Scientist: The target is phosphoribosyl-AMP cyclohydrolase: MSRAEGSSPSITAGDVAAAQKEWSDRLIAIGKTFSDGGDYKAVAQATLDALYGYASGFDVLFKPTKAADKAIRLTEAEAASYFVGDGCCAEDKGFALAPYTAVKWDNKGAIFHGDSATAMGEYTFTDAAGGETKAEYTFQYAKAAGGSLKIVVHHSSLPYKK

The starting minibinder is: MNPLVKKMLEKVEEEVGEVKEFYAELKLVIKNPDNEVYHAEMELRTKDGKKYKAIAYIRKNVKTGKMVVHLPELEELPPDTELKLKGEYANR

Predicted structure:
């Protein structure tokens, strides 16, 4: 079935899958840099610059999985603090410094509208000790001036406990 | 006291106060030419009677002995929890 004339999302499901893979690769790289004794904070900063909209002129709404006291991270510094610690917020244990070795994605659904896409699903993190943590995500992407996708919404939570 | 456990305990105490009793287990999980990374699990009771489970990754530089501890998990346990981690390291 052909698409309606003049209607095509500028972001595809393939673009979202690639963004998810890149996010996984970058998270793992921060942890590997930690394990290697390298400058993992610089790697985390570069990751935020590349993948999130903070440095690209977008507002970013970020609620990471394991933040309670300052649950909403509206600045890049607050996001960096969450991922690698030693920043704005004493609660931050350095999520990326587990370190993780794999992330498995189970995209449950996505909405594509213009140059925006929203994906919702579950991801499972495997750490270096073989432990697994499952969480539920919402990511929203926007297309930046150069054509790359930037995360503008990231909400992550542990599954509800009954 | 094992130096890795001591370093982890110092980090835990920064978060929860003086630890009266603990049990810990260590496992080497990454070995690089210059660094070792240990997974550490600790169950503990603070001086004020609260109980916690902690998980850390400890990176040790094999040439200098410098250690960096990251605590991805530090969870308060129910007060009636019996501390029963039977690791190699304890303060009894």

Colleague: All the structures and binding outcomes here are computed predictions, not measurements.

Scientist: What happens with V to M at position 37 and R to A at position 59 of the binder?

Colleague: V37 rests against the target's S35, while R59 hydrogen-bonds to the target's F34 backbone and touches F34, S35 and G37. The pair is predicted to be strongly deleterious, and no reliable binding arrangement emerges. Alanine cannot replace arginine's reach or hydrogen bond, though the longer methionine may also contribute.

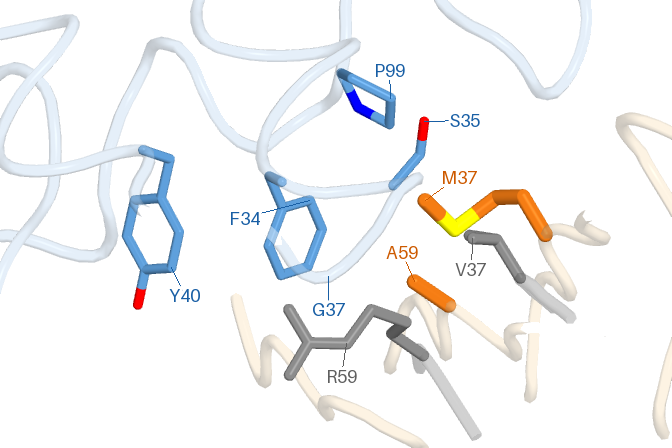
Binder mutations R to A at position 59 and V to M at position 37, with old side chains gray, new ones orange, and target residues including F34, S35 and G37 blue. Throughout, dashed lines are the polar contacts of just the one model drawn; only those that persist from model to model count as bonds in the text.

Scientist: What about E to K at position 15, Y to L at position 57 and R to K at position 59?

Colleague: Besides R59, this changes E15, which forms a salt bridge with target K93, and Y57, which contacts target A98, P99 and D127 and hydrogen-bonds to D127 and the A129 backbone. The predicted effect is strongly negative. The binder's placement becomes uncertain; repulsion from K93 and loss of the aromatic ring are both plausible causes.

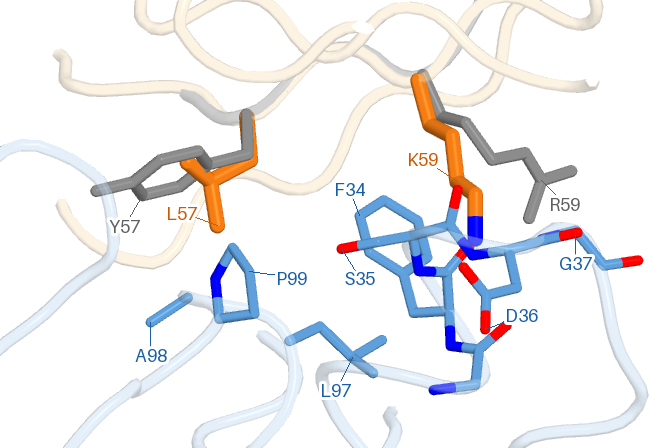
Y to L at position 57 and R to K at position 59, overlaid on the earlier pose near target F34, A98 and P99.

Scientist: And E to R at position 15, R to M at position 59 and H to Q at position 70?

Colleague: E15 and R59 have the contacts just described, and H70 lies against target F34 and L97, hydrogen-bonding to Y40. This variant is predicted to be highly deleterious, with no dependable pose. It reverses a charge and removes arginine's hydrogen-bonding group, and either could matter.

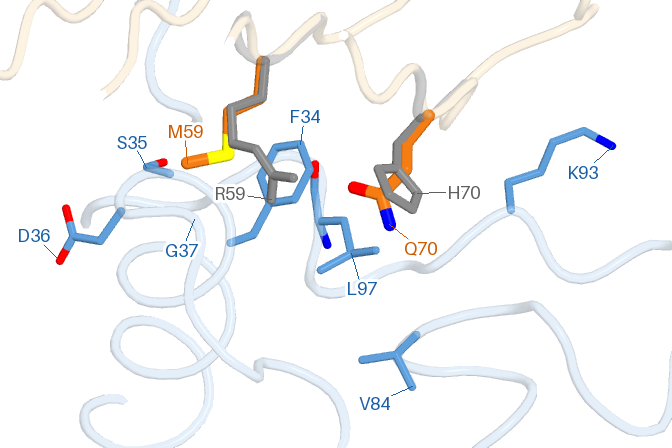
H to Q at position 70 and R to M at position 59, overlaid on the earlier pose near target F34 and L97.

Scientist: How about N to D at position 32, N to L at position 35 and V to A at position 68?

Colleague: N32 hydrogen-bonds to the target's D36 and S35 backbone, binder N35 bonds to the D36 backbone, and V68 grazes target F34. The predicted effect is large and negative. The complex is poorly defined, perhaps because aspartate repels D36 and leucine's side chain cannot hydrogen-bond.

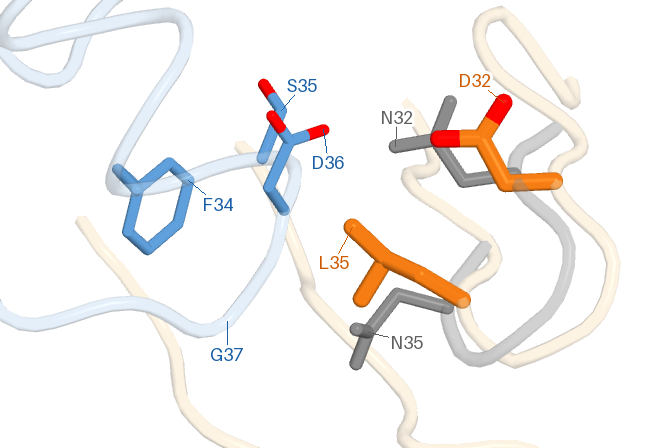
N to L at position 35 and N to D at position 32, overlaid on the earlier pose near target S35 and D36.

Scientist: What of H to T at position 39, H to E at position 70 and L to E at position 74?

Colleague: H39 touches target A129, H70 meets target F34, Y40 and L97, and L74 has no consistent partner. Together the mutations are predicted to be severely deleterious. No trustworthy pose remains, but a negative charge beside hydrophobic F34 and L97 could be costly.

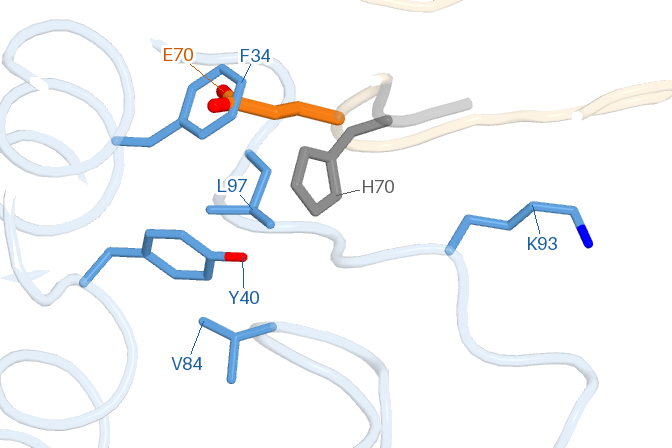
H to E at position 70, overlaid on the earlier pose near target F34, Y40 and L97.

Scientist: And I to A at position 30 with E to H at position 43?

Colleague: I30 sits against target A128, while E43 makes no lasting target contact. The predicted effect is strongly negative, leaving the docking unresolved. Lost packing at position 30 is the more obvious suspect.

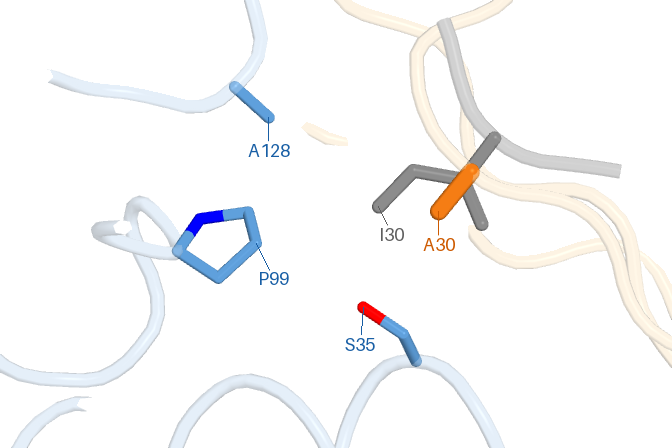
I to A at position 30, near target P99 and A128.

Scientist: What if I to A at position 30 comes with E to I at position 82?

Colleague: Unlike I30, the loop residue E82 has no regular contact with the target. This pair is also predicted to be highly deleterious, again without a settled pose. The shared mutation points toward I30, although neither variant isolates it.

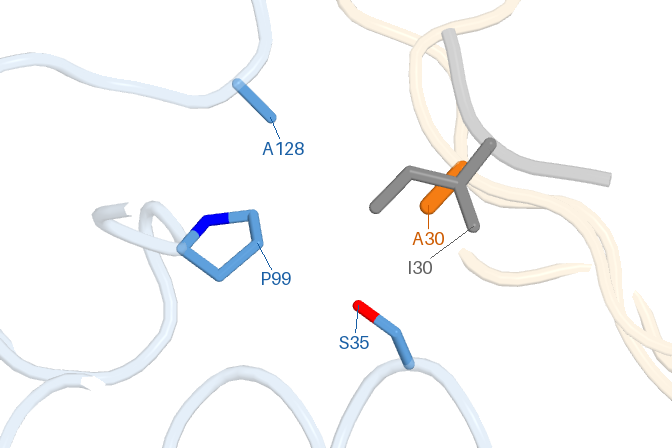
I to A at position 30, with target S35, P99 and A128.

Scientist: How does I to L at position 30 fare with N to A at position 35?

Colleague: The original residues touch target A128 and bond to the target's D36 backbone, respectively. The predicted effect is sharply negative, and the binder cannot be placed reliably. Leucine's different branching may fit poorly, or the missing asparagine hydrogen bond may be responsible.

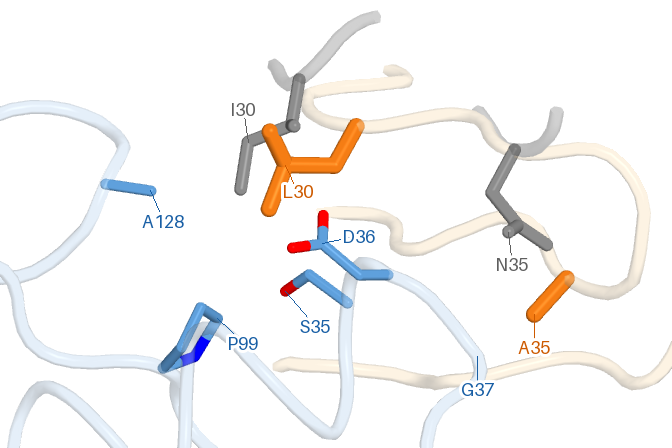
I to L at position 30 and N to A at position 35, near target D36 and A128.

Scientist: What about V to N at position 37, H to K at position 39 and Y to I at position 57?

Colleague: On the target, these residues meet S35, A129 and the patch around P99, respectively. The variant is predicted to be deleterious, though less severely, so the starting design remains the current lead. Its pose is uncertain, and contacts cannot explain the smaller loss.

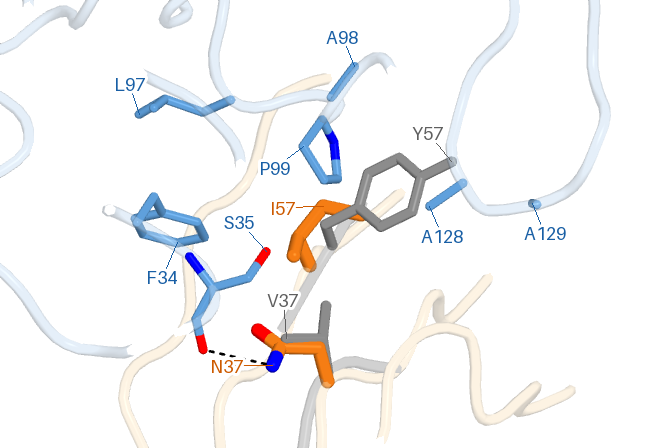
Y to I at position 57 and V to N at position 37, near target S35, P99 and A129.

Scientist: And Y to W at position 57 alone?

Colleague: Tyrosine covers target A98, P99 and D127, bonding to D127 and the A129 backbone. The mutation is predicted to be beneficial and gives the current lead. Tryptophan trades those hydrogen bonds for one to the A98 backbone and extends the packing to A128 and A129. Its broader ring probably covers these small residues better.

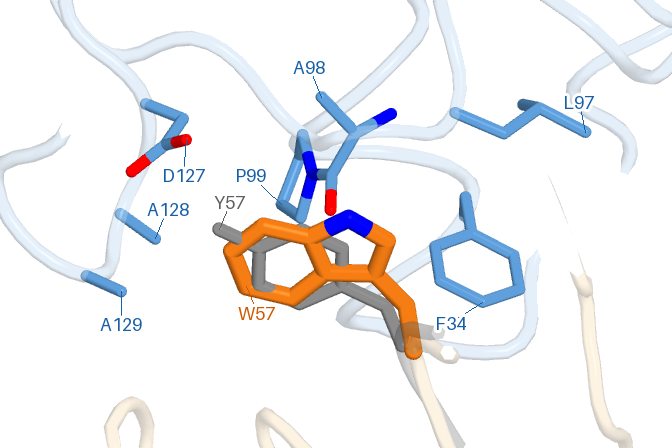
Y to W at position 57, with target A98, P99, D127, A128 and A129.

Scientist: With W57 kept, what do H to A at position 70, L to Q at position 71 and P to M at position 72 do?

Colleague: In the current lead, H70 contacts target F34 and L97, while L71 and P72 only brush target K93. The predicted effect is positive, and all three carry forward. A70 keeps both contacts, and M72 stays marginal. Q71 pairs backbone to backbone with K93, hydrogen-bonds to the target's Y100 and F95 backbone, and nestles against F95 and A98. Elsewhere, binder V68 settles onto F34 and R59 loses its packing against target S35. Glutamine's polar network is the likeliest source of the gain, but its contribution is not isolated.

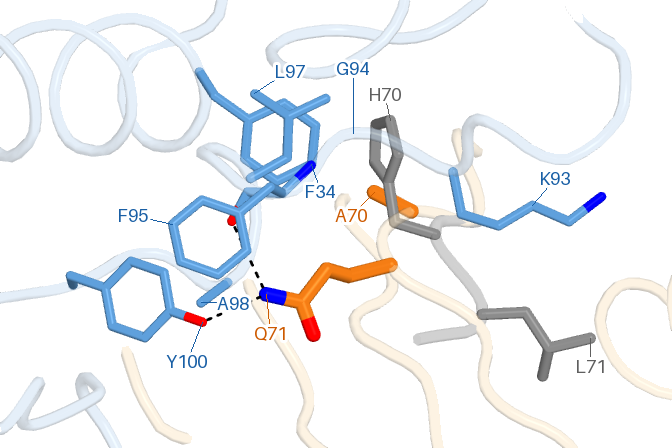
L to Q at position 71 and H to A at position 70, with the old binder overlaid on the new pose near target F34, K93, F95 and Y100.

Scientist: What follows from K to E at position 66 and V to K at position 68?

Colleague: The binder's K66 has no stable target contact, and V68 leans on target F34. This pair is predicted to be beneficial and joins the current lead. K68 still touches F34 and adds a salt bridge with target D86, while E66 remains unengaged. Lysine plausibly suits this spot because its hydrocarbon stem can meet the ring while its charged tip reaches the acid, though E66 could help indirectly.

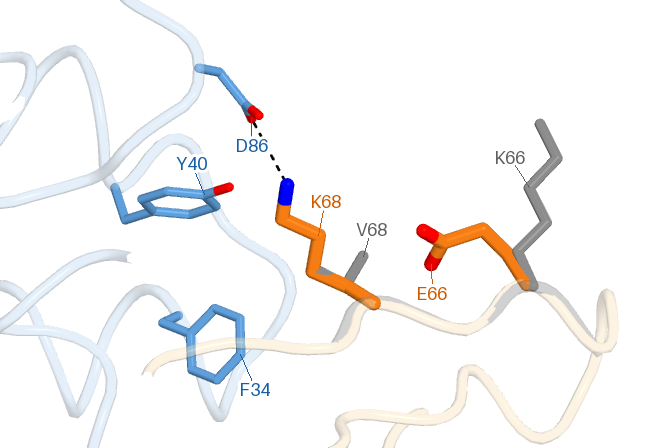
V to K at position 68 and K to E at position 66, with target F34, Y40 and D86.

Scientist: And E to K at position 66 with Q to I at position 71?

Colleague: E66 has no regular partner, whereas Q71 bonds to target K93, F95 and Y100 and contacts F95, L97 and A98. The predicted effect is strongly negative. The binder shifts, I71 merely skims K93, A70 leaves target F34, and binder E73 loses its salt bridge with the target's K66. Losing glutamine's hydrogen bonds probably loosens this region, although the reversal at binder position 66 may contribute.

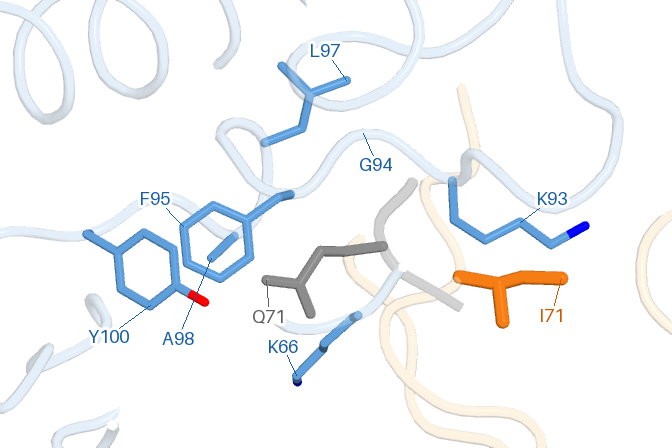
Q to I at position 71, near target K93, F95 and Y100.

Scientist: How about I to S at position 30 with Q to Y at position 71?

Colleague: I30 touches target A128, and Q71 engages the target loop from K93 to Y100. The combination is predicted to be highly deleterious. S30 makes no sustained contact, and binder N32 loses its bond to the target's S35 backbone. Y71 keeps the K93 backbone pairing, bonds to target K66 and lies against G94, F95 and A98, but lacks the bonds to F95 and Y100. Either mutation could account for the decline.

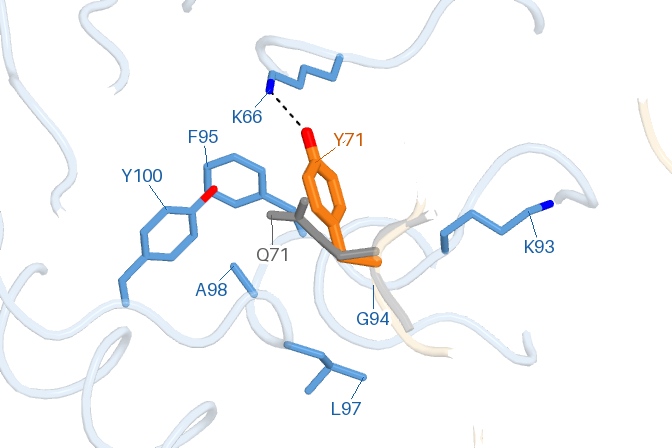
Q to Y at position 71, near target K66, G94, F95 and A98.

Scientist: What does Q to V at position 71 do by itself?

Colleague: It replaces the same glutamine bonded to target K93, F95 and Y100. The predicted effect is negative, so the current lead stands. Valine touches only target L97, and binder R59 slips off target G37. This single mutation suggests that a short hydrophobic side chain cannot substitute for glutamine's reach and amide group.

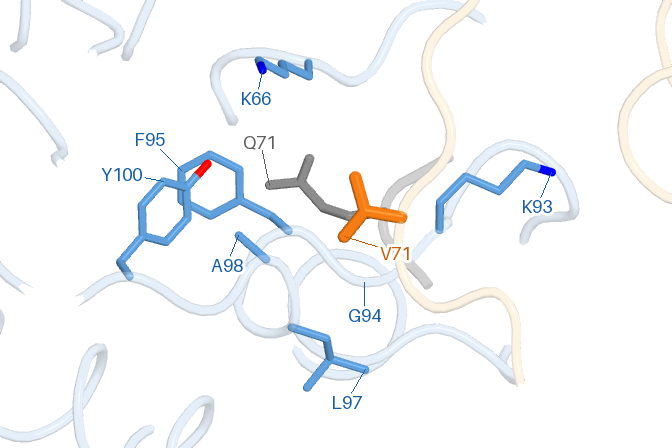
Q to V at position 71, near target F95, L97 and Y100.

Scientist: Which design comes out best overall?

Colleague: The one carrying W57, E66, K68, A70, Q71 and M72, which is predicted to bind far better than the start: MNPLVKKMLEKVEEEVGEVKEFYAELKLVIKNPDNEVYHAEMELRTKDGKKYKAIAWIRKNVKTGEMKVAQMELEELPPDTELKLKGEYANR

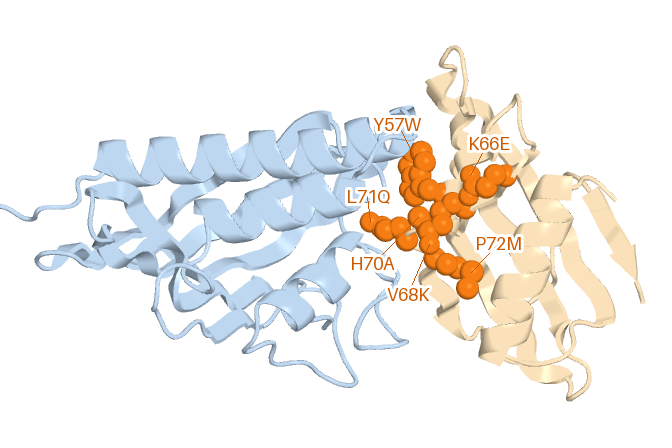
The final complex, with the target pale blue, the binder pale orange and side chains that differ from the start as orange spheres.

Scientist: So what does this target want from a binder?

Colleague: The predictions favor a broad aromatic ring at position 57, over target A98, P99 and D127 to A129, and glutamine at 71 to hydrogen-bond with the target loop around F95. They appear to favor lysine at 68, spanning target F34 and D86, while alanine suffices at 70 alongside Q71 and M72.

With evidence only from combined mutations, they also favor keeping hydrophobic I30 and V37, the amides N32 and N35 beside target D36, R59 at the target's F34 backbone, and acidic E15 opposite target K93. They argue against aliphatic replacements for the ring at 57 or the glutamine at 71 and, more tentatively, against small residues at 30, positive charge at 15 and negative charge at 32 or 70.